Target, glutathione S-transferase from Clytia hemisphaerica (possibly one domain of it): MAPKYVHHYLDASARGDPIRIVFYAAGVEFEEKLYTFACMPKIKADEKTFPLGQVPALQIDGESYVQSHAILRYLGNEFNLYGMCNKQKLVIDEILYTLLDLEDQSFPTFFFTPKCQKDEKLKKLHDYAVRAYKMFEGILQKNNKGKEYFVGNKLSIADLHLVISLETLKLRLH
Starting binder, a nanobody, with both chains numbered sequentially as shown: QVQLVESGGGLVQAGGSLRLSCAASGSDGRILVMGWYRQAPGKQRELVAAILLDRFLQYADSVKGRFTLSRDNAKNTVYLQMNSLKPEDTAVYYCNVLVRRRYWGQGTQVTVSS

A model of the two together, with the target as the first chain:
Amino acid sequence: MAPKYVHHYLDASARGDPIRIVFYAAGVEFEEKLYTFACMPKIKADEKTFPLGQVPALQIDGESYVQSHAILRYLGNEFNLYGMCNKQKLVIDEILYTLLDLEDQSFPTFFFTPKCQKDEKLKKLHDYAVRAYKMFEGILQKNNKGKEYFVGNKLSIADLHLVISLETLKLRLH
Amino acid sequence: QVQLVESGGGLVQAGGSLRLSCAASGSDGRILVMGWYRQAPGKQRELVAAILLDRFLQYADSVKGRFTLSRDNAKNTVYLQMNSLKPEDTAVYYCNVLVRRRYWGQGTQVTVSS
């Protein structure tokens, strides 16, 4: 008896794409509801569907949960996409929370930064991104026997999220 | 608006092969997933095969070793080669593409007879 999943997010890539793709990696059915930025006042007013007035929100059998990386870790555990041992989960979390830091810098820089400050903030984002991806390269090299996977010998939420984030960063940096 | 054109279904004897194709056009963003779902009468729609982020292949357990998903980047087309077909593979097969939302093809009937 599989849970019913409903994913609520903006019609945007951002924090939605890693959640969307995890369902495909597991072959698990889900429903998606998409919103525009114009819907934000209605979202903030409906805290039953959107705890804290936030997206992404995931409903599991009608109960809503928020925080994109909490949702990812939950789905990773449910779908066996979260490593085979505690040490592997640590490395997966290290990657995920580093990507979260990048996202937290990226969104304000892209959408809410005045023109006169944009160059400075883009440089800080770029500098941190370079350092983060060097660390990720080191993790991959240490996992040489896994070849394509960052952790262990199978696909995990770290692989999915990292590939999405790399492609997004490339597009934003021109 | 993504448009999906499916082809390749039909009737085949058990043990036979079919090749499905799905061409995607009109995407205004990165295609995150291209793949196939199927739905047999009285059953839930299920994932058959998908390619994620142009690099991770996923297959349902029931088709592993028999079905092969491949992609032609120049045509933005995905192919499902279905070998060693069984009567239980009989279903409507739907092309599915994820950009920021899910897009579905019209469906292609595949019927495998004894």
């Amino acid at each position: 008896m599989a849970p019913k999943y409903v994913h609520h997010y903006l019609d945007a890539s951002a924090r939605g794409d890693p959640i969307r793709i995890v369902f495909y990696a597991a072959g698990v059915e889900f429903e998606e509801k998409l919103y525009t930025f114009a819907c934000m006042p209605k979202i903030k007013a409906d805290e039953k569907t959107f705890p804290l007035g936030q997206v992404p929100a995931l409903q599991i059998d009608g109960e809503s949960y928020v925080q994109s990386h909490a949702i990812l870790r939950y789905l990773g555990n449910e779908f066996n996409l979260y490593g085979m041992c505690n040490k592997q989960k640590l490395v997966i979390d290290e990657i995920l929370y580093t990507l979260l830091d990048l996202e937290d810098q990226s969104f304000p820089t892209f959408f809410f930064t005045p023109k006169c400050q944009k160059d400075e903030k883009l440089k800080k984002l770029h500098d941190y991104a370079v350092r983060a991806y060097k660390m990720f390269e080191g993790i991959l090299q240490k996992n040489n026997k896994g070849k394509e996977y960052f952790v262990g010998n199978k696909l995990s939420i770290a692989d999915l999220h990292l590939v999405i984030s790399l492609e997004t960063l490339k597009l934003r940096l021109h | 608006q993504v448009q999906l054109v499916e082809s390749g279904g039909g009737l085949v004897q058990a043990g036979g092969s079919l090749r499905l194709s799905c061409a995607a056009s009109g995407s205004d963003g990165r295609i995150l997933v291209m793949g196939w779902y199927r739905q047999a009468p009285g059953k839930q729609r299920e994932l058959v095969a998908a390619i994620l982020l142009d690099r991770f292949l996923q297959y349902a357990d029931s088709v592993k070793g028999r079905f092969t998903l491949s992609r032609d980047n120049a045509k933005n087309t995905v192919y499902l080669q279905m070998n060693s077909l069984k009567p239980e593979d009989t279903a409507v097969y739907y092309c599915n593409v994820l950009v920021r939302r899910r897009y579905w093809g019209q469906g292609t009937q595949v019927t495998v007879s004894s």

Structures and binding outcomes alike are computed here, and no laboratory affinity measurement stands behind any of them.

The substitution is Asp54→Gly, in CDR2 of the nanobody. Asp54 has no steady contact with the target, so an acidic side chain is exchanged for none at all at a spot that faces no clear partner. Predicted binding is essentially unchanged, and the running best remains the starting design. Gly54 makes no steady contact either, which probably explains the flat result. Small shifts occur elsewhere: the binder's Arg30 trades its contact with target Glu167 for a hydrogen bond to Thr168, and Gln58 gains a hydrogen bond to the backbone of Ala25.

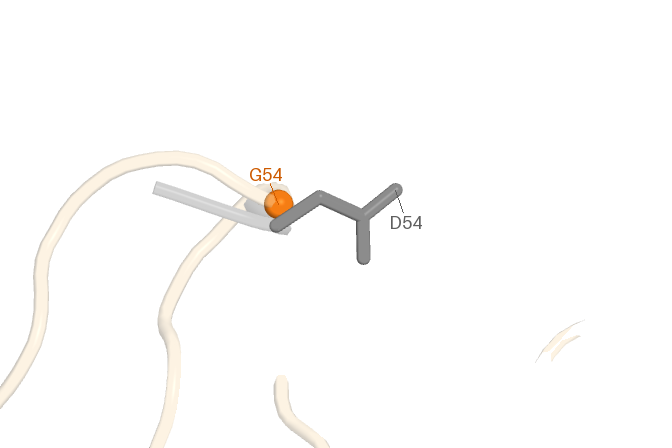
Close-up of Asp54→Gly, with the old side chain in gray and the new one in orange; target residues would be blue, but none is close enough to be drawn. These views use one predicted model apiece and draw its polar contacts as dashes; the discussion ignores those that don't recur across predictions.

The next variant carries Arg55→Tyr, also in CDR2. Arg55 lies against Val163, on a target helix, so its contact there is with an apolar side chain rather than an acidic one. The substitution is expected to reduce affinity, and Arg55 stays. In the model Tyr55 has no steady contact with the target, and the binder's Val33 also loses Ile21. The long, flexible arginine probably reaches Val163 in a way the rigid tyrosine ring does not.

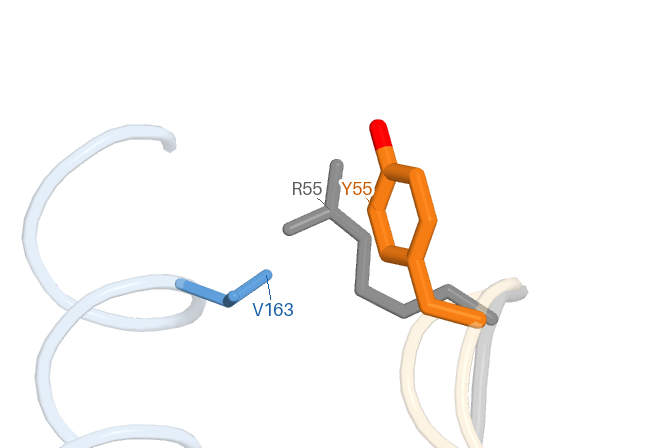
Close-up of Arg55→Tyr, with target residue Val163.

Arg101→Phe moves to CDR3. Arg101 forms a salt bridge with target Asp11, in a loop, and rests against Leu34, on a strand. The substitution thus keeps bulk but removes a positive charge. The predicted effect is negative, and the variant is set aside. Phe101 still touches Leu34 but cannot pair with Asp11, and the lost charge pairing is a likely part of the cost. Contacts from Val33, Leu52 and Gln58 of the binder thin out as well.

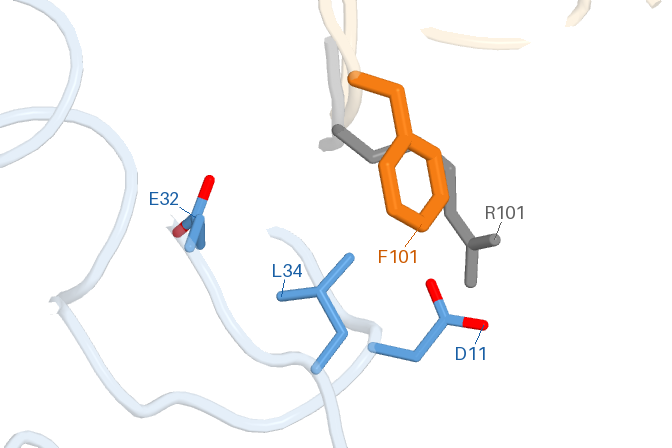
Close-up of Arg101→Phe, with target residues Asp11, Glu32 and Leu34.

In CDR1, Val33→Pro alters a small apolar residue that sits against Ile21 and Tyr24, neighbors on one target helix. Proline is also apolar, but its ring restricts the backbone. A large predicted loss follows, and Val33 is retained. Pro33 still touches both Ile21 and Tyr24, so its own contacts do not explain the drop. A strained loop is one plausible reason, since Leu32 loses Asp17, Leu52 loses Ile21 and the framework Tyr37 loses Tyr24, despite some new contacts elsewhere.

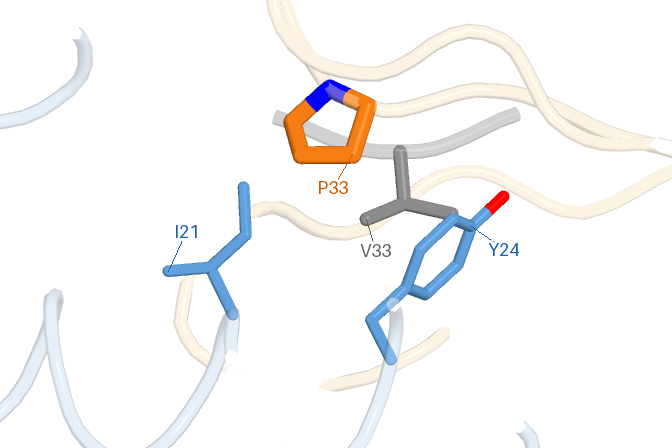
Close-up of Val33→Pro, with target residues Ile21 and Tyr24.

Arg30→Trp, again in CDR1, replaces a charged side chain that lies against Glu167 on the target helix that also carries Val163 and Ile164. Tryptophan gives up the positive charge and offers a broad aromatic surface. Predicted binding is stronger, and Trp30 enters the running best. It keeps the contact with Glu167 and adds one with Ile164, a hydrophobic neighbor that suits an aromatic ring. That extra apolar contact probably outweighs two small losses, Val33 from Ile21 and Leu98 from Tyr24.

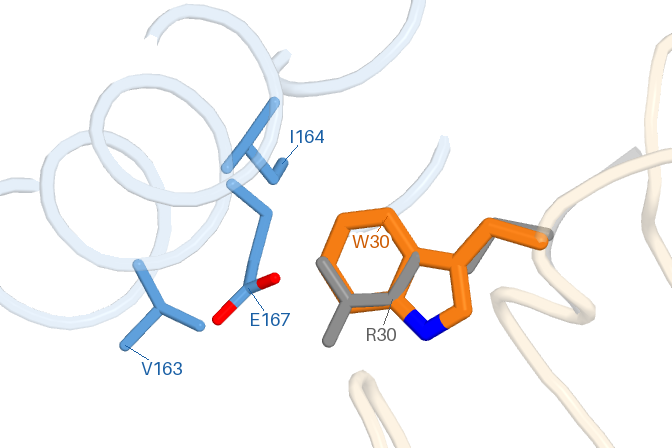
Close-up of Arg30→Trp, with target residues Val163, Ile164 and Glu167.

With Trp30 in place, the next substitution is Val99→Ala in CDR3. Val99 makes only a marginal contact with Ser13 of the target, so trimming it to alanine removes little direct contact. The variant is expected to enhance affinity, and Ala99 joins Trp30 in the running best. The backbone of Ala99 now hydrogen-bonds to target Arg20, while Leu98 recovers its contact with Tyr24 and Arg102 touches Glu32. The smaller side chain may let this loop settle closer to the target, though that is an inference.

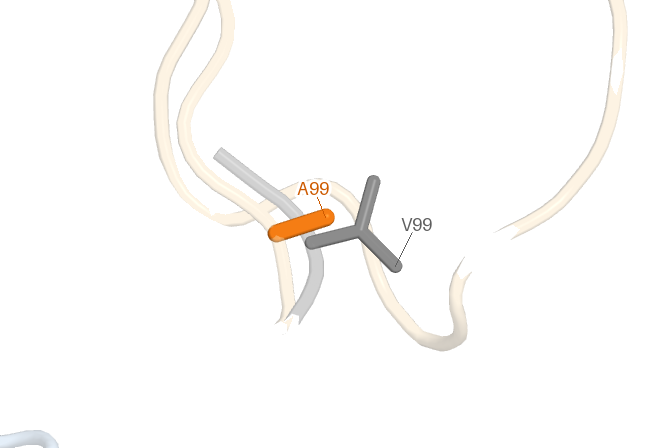
Close-up of Val99→Ala, with no target residue close enough to be drawn.

Arg102→Ser tests the far end of CDR3. Arg102 is among the busiest residues of the binder: it forms a salt bridge with Glu29, hydrogen-bonds to Tyr24 and to the backbone of Phe30, and lies against Phe30 and Glu32. Serine is short, polar and uncharged. The result is a predicted loss, and Arg102 is kept. Ser102 holds on to the hydrogen bond with Tyr24 and nothing else. It has neither the charge to pair with Glu29 nor the length to cover Phe30, which fits the weaker prediction. Asn96 also loses its hydrogen bond to Tyr24.

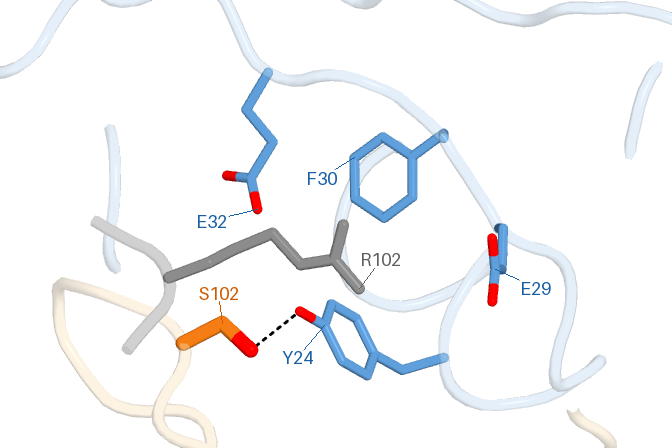
Close-up of Arg102→Ser, with target residues Tyr24, Glu29, Phe30 and Glu32.

Asn96→Met lies at the start of CDR3, where Asn96 both hydrogen-bonds to Tyr24 and rests against it. Methionine is similar in reach but apolar. Predicted binding is weaker than for the running best, which keeps Asn96. Met96 stays against Tyr24, but the hydrogen bond is gone, as expected for a side chain without a polar amide. Trp30 also loses Ile164 in this model, so the missing hydrogen bond may not be the whole story.

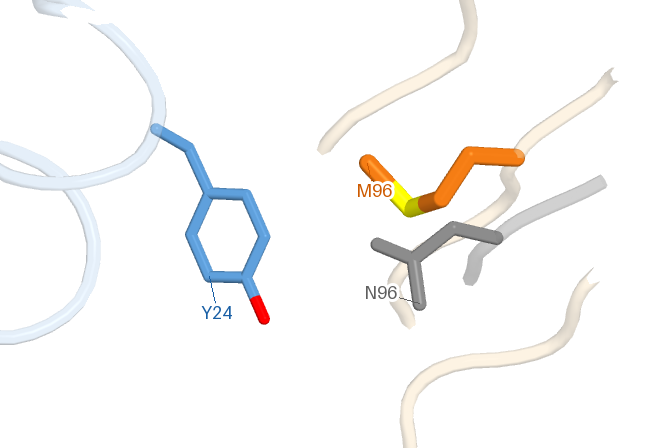
Close-up of Asn96→Met, with target residue Tyr24.

The substitution Arg100→Ile, in CDR3, removes another positive charge. In the running best, Arg100 holds the target through its backbone, with hydrogen bonds to Tyr9 and Arg20; the salt bridge with Asp11 seen in the starting design is no longer among its contacts. The prediction barely moves, and Arg100 stays by default. Ile100 keeps the backbone hydrogen bond to Arg20, loses the one to Tyr9, and touches Asp11 and Arg15. Because much of this residue's hold comes from its backbone, the side chain may matter less here.

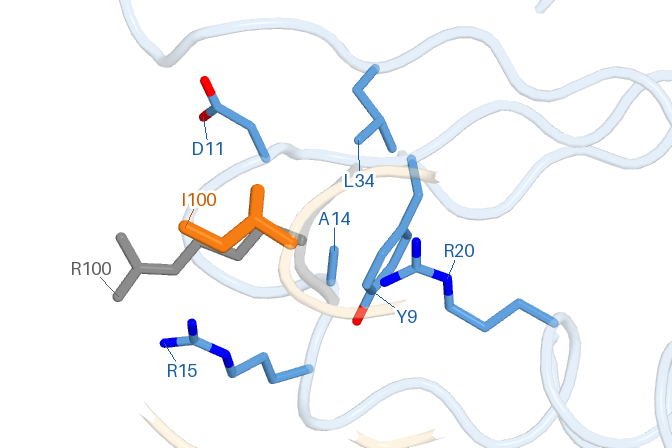
Close-up of Arg100→Ile, with target residues Tyr9, Asp11, Ala14, Arg15, Arg20 and Leu34.

Asn96→Arg returns to the residue that hydrogen-bonds to Tyr24 and lies against it. This time the replacement is polar, but longer and positively charged. The substitution is expected to reduce affinity, and Asn96 remains. Arg96 keeps the hydrogen bond but loses the close contact with the ring, the reverse of what methionine does at this position. Nearby, Arg102 of the binder now sits close to Arg20 of the target, an unfavorable meeting of like charges. Asparagine's compact size and polarity appear to serve both contacts at once.

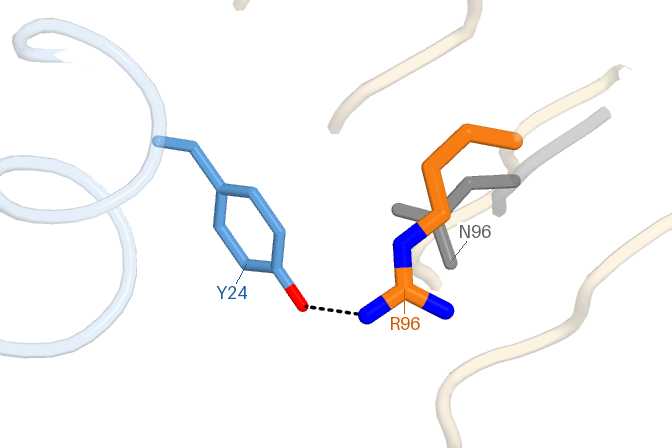
Close-up of Asn96→Arg, with target residue Tyr24.

Leu98→Phe enlarges an apolar CDR3 residue that touches Arg20 and Tyr24 on the target helix. Phenylalanine is hydrophobic too, but bulkier and flatter. The predicted loss is large, and Leu98 stays in the running best. Phe98 retains both contacts and adds Glu32, so a simple count of its neighbors would mislead. The extra bulk may disturb what surrounds it: Asn96 loses its hydrogen bond to Tyr24, and Tyr37 and Gln58 lose their contacts with Tyr24 and Ala25.

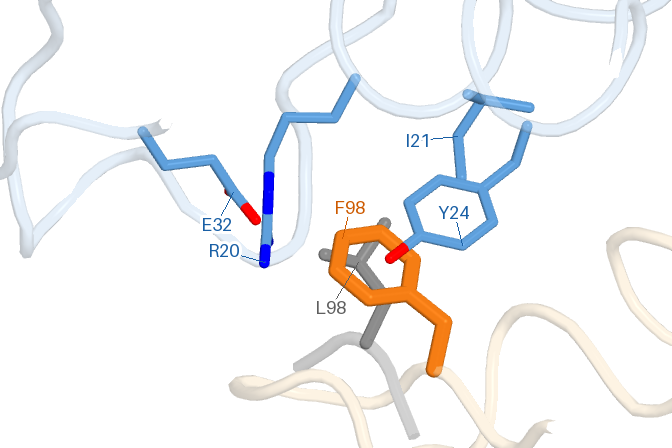
Close-up of Leu98→Phe, with target residues Arg20, Ile21, Tyr24 and Glu32.

At Val33 in CDR1, which touches Tyr24 in the running best, the substitution is Val33→Leu. This is a modest change on paper, from one apolar side chain to a slightly larger one. Predicted binding is far weaker, and valine is retained. The model does not settle on a dependable placement of the binder, so there are no new contacts to interpret. The added size may be too much for this spot, but the model cannot show how.

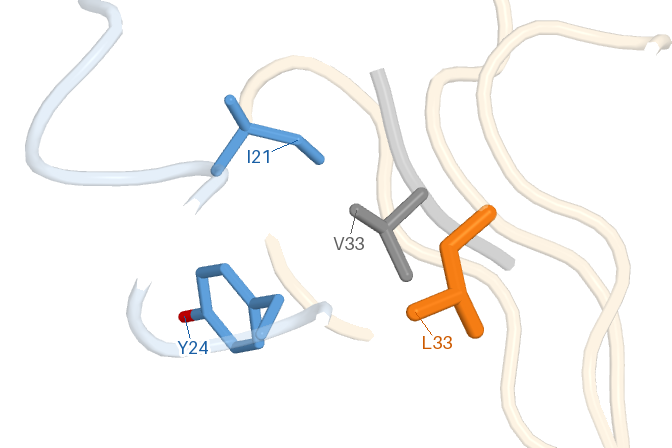
Close-up of Val33→Leu, with target residues Ile21 and Tyr24.

Leu53→Ile rearranges the apolar tip of CDR2. Leu53 sits among Ile21, Leu160, Val163 and Ile164, bridging two target helices. Isoleucine has the same number of carbons, branched closer to the backbone. The predicted effect is strongly negative, and Leu53 stays. Ile53 keeps Leu160, Val163 and Ile164 but loses Ile21. Since hydrophobicity hardly changes, side-chain shape is the likelier cause.

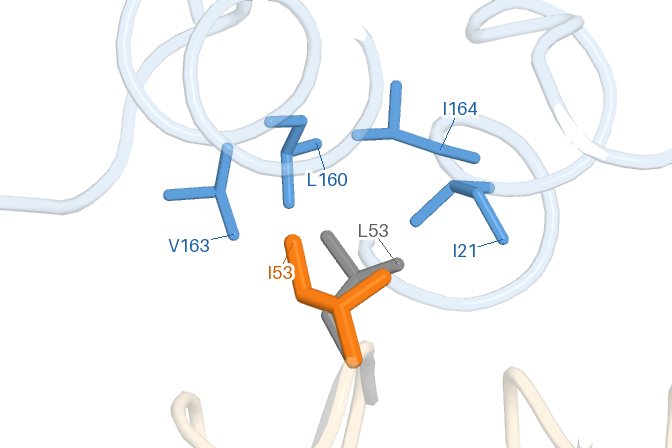
Close-up of Leu53→Ile, with target residues Ile21, Leu160, Val163 and Ile164.

Leu53→Trp puts a much larger aromatic group into the same hydrophobic setting of Ile21, Leu160, Val163 and Ile164. A large predicted loss results, and the running best is unchanged. No trustworthy binding arrangement emerges from the model, which leaves no contacts to compare. Tryptophan is probably too big for the space leucine fills.

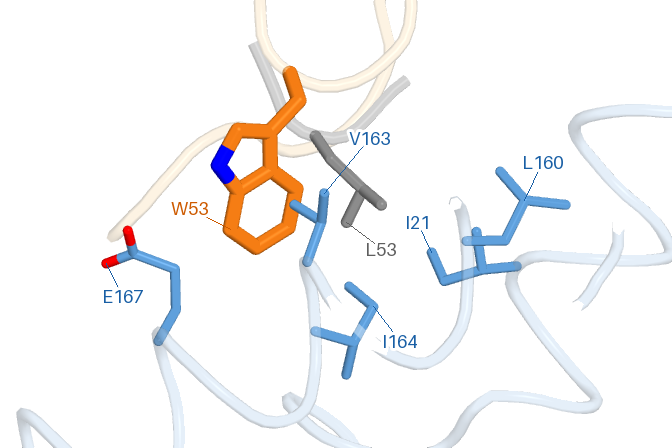
Close-up of Leu53→Trp, with target residues Ile21, Leu160, Val163, Ile164 and Glu167.

Gln58→Arg sits toward the end of CDR2, where Gln58 lies against Ala25 near the end of a target helix. Arginine is longer and adds a positive charge. The substitution brings a predicted gain, and Arg58 is carried forward alongside Trp30 and Ala99. Its side chain keeps the contact with Ala25 and forms hydrogen bonds to the backbone of Ala25 and Ala26. The longer, strongly polar side chain likely makes those bonds possible, and no other contact is lost.

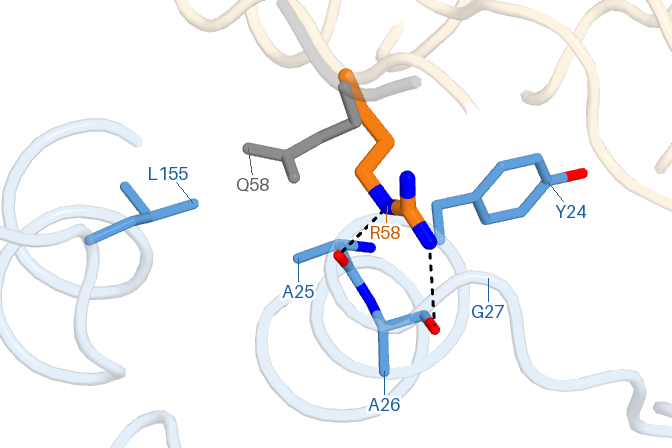
Close-up of Gln58→Arg, with target residues Tyr24, Ala25, Ala26, Gly27 and Leu155.

Leu52→Trp also falls in CDR2, where Leu52 touches Tyr24 and Ala25. The exchange keeps an apolar character but adds considerable bulk. The variant is expected to reduce affinity sharply, so Leu52 stays. Here too the model gives no reliable placement, and the new side chain's contacts cannot be read. Excess size is the simplest explanation, offered with caution.

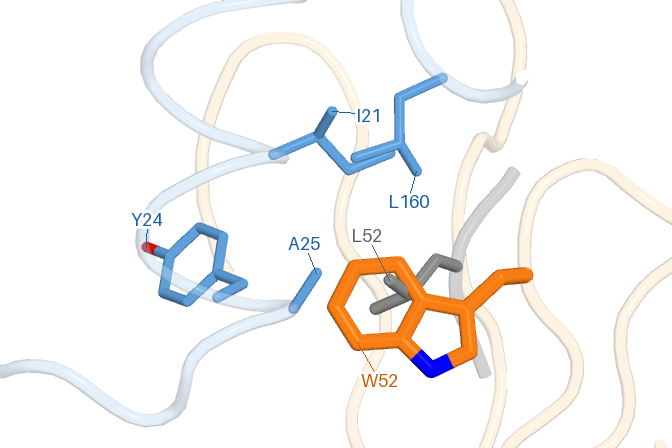
Close-up of Leu52→Trp, with target residues Ile21, Tyr24, Ala25 and Leu160.

Leu98→Phe appears again, now in a running best that contains Arg58. Leu98 touches Arg20 and Tyr24, as before. Predicted binding again falls far below the running best, and leucine is kept. Phe98 touches Arg20, Tyr24, Phe30 and Glu32, yet Asn96 loses its hydrogen bond to Tyr24, Tyr37 loses contact with the same residue and Leu32 loses Asp17. The wider ring seems to gain neighbors at the expense of the contacts around it.

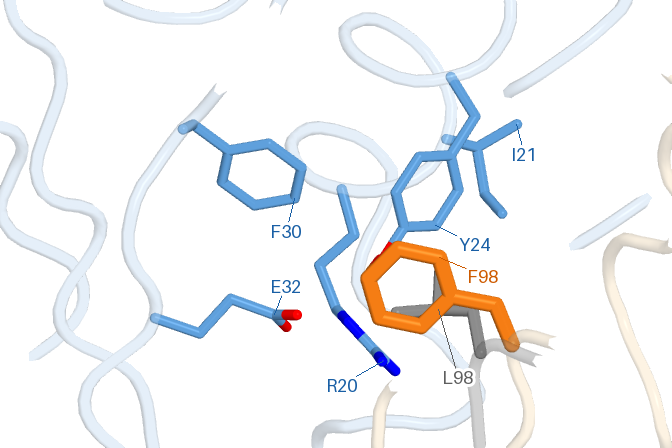
Close-up of Leu98→Phe in the Arg58 background, with target residues Arg20, Ile21, Tyr24, Phe30 and Glu32.

Leu53→Phe brings a medium-sized aromatic ring to the CDR2 tip, in place of the leucine that touches Ile21, Leu160, Val163 and Ile164. The predicted loss is large, and Leu53 remains. Phe53 reaches all four of those residues, so its own contacts do not account for the result. Around it, Phe56 loses Leu160, Leu32 loses Asp17, and Arg102 shifts its salt bridge from Glu29 to Glu32. A ring of this size may fit only by displacing its surroundings.

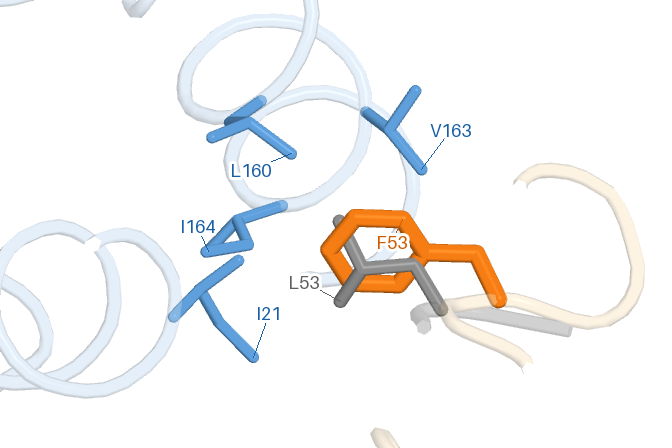
Close-up of Leu53→Phe, with target residues Ile21, Leu160, Val163 and Ile164.

The overall best is therefore the starting nanobody with Arg30→Trp, Val99→Ala and Gln58→Arg, and its predicted binding is far stronger than that of the starting design: QVQLVESGGGLVQAGGSLRLSCAASGSDGWILVMGWYRQAPGKQRELVAAILLDRFLRYADSVKGRFTLSRDNAKNTVYLQMNSLKPEDTAVYYCNVLARRRYWGQGTQVTVSS

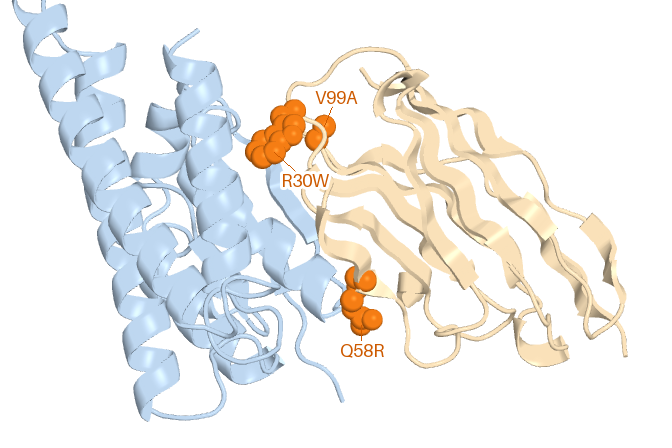
The whole final complex, with the target in pale blue, the binder in pale orange and the side chains that differ from the start as orange spheres.

What this target wants, as far as the predictions go, is a compact apolar center with well-placed polar contacts around it. Leu52, Leu53 and Leu98 of the binder, with Val33, meet the helix carrying Ile21 and Tyr24, and Leu53 also reaches the helix with Leu160, Val163 and Ile164. The predictions favor leaving these four as they are. Every replacement tried there costs heavily, even when the new residue is apolar or keeps the old contacts, so matching hydrophobicity is not enough; size and shape seem to matter too. At the edge of this center, by Ile164 and Glu167, a broad aromatic at position 30 is favored over arginine.

The polar positions each ask for something specific. Position 96 favors a small polar side chain that can both hydrogen-bond to Tyr24 and lie against it, since methionine and arginine each keep only one of those contacts. Position 102 favors arginine, long and positive, for Glu29 and Phe30. Position 58 also favors arginine, for the exposed backbone of Ala25 and Ala26. Arginine is preferred to phenylalanine at 101 and to tyrosine at 55, although only one alternative was tried at each, and the salt bridge from Arg101 to Asp11 is absent from the final model.

Position 99 favors alanine over valine, perhaps because a small residue lets the loop approach. Positions 54 and 100 tolerate the single changes tried, so they look like freer places to vary. The main things to avoid are added bulk or altered branching in the apolar center, proline at 33, and the loss of the positive charge at 102.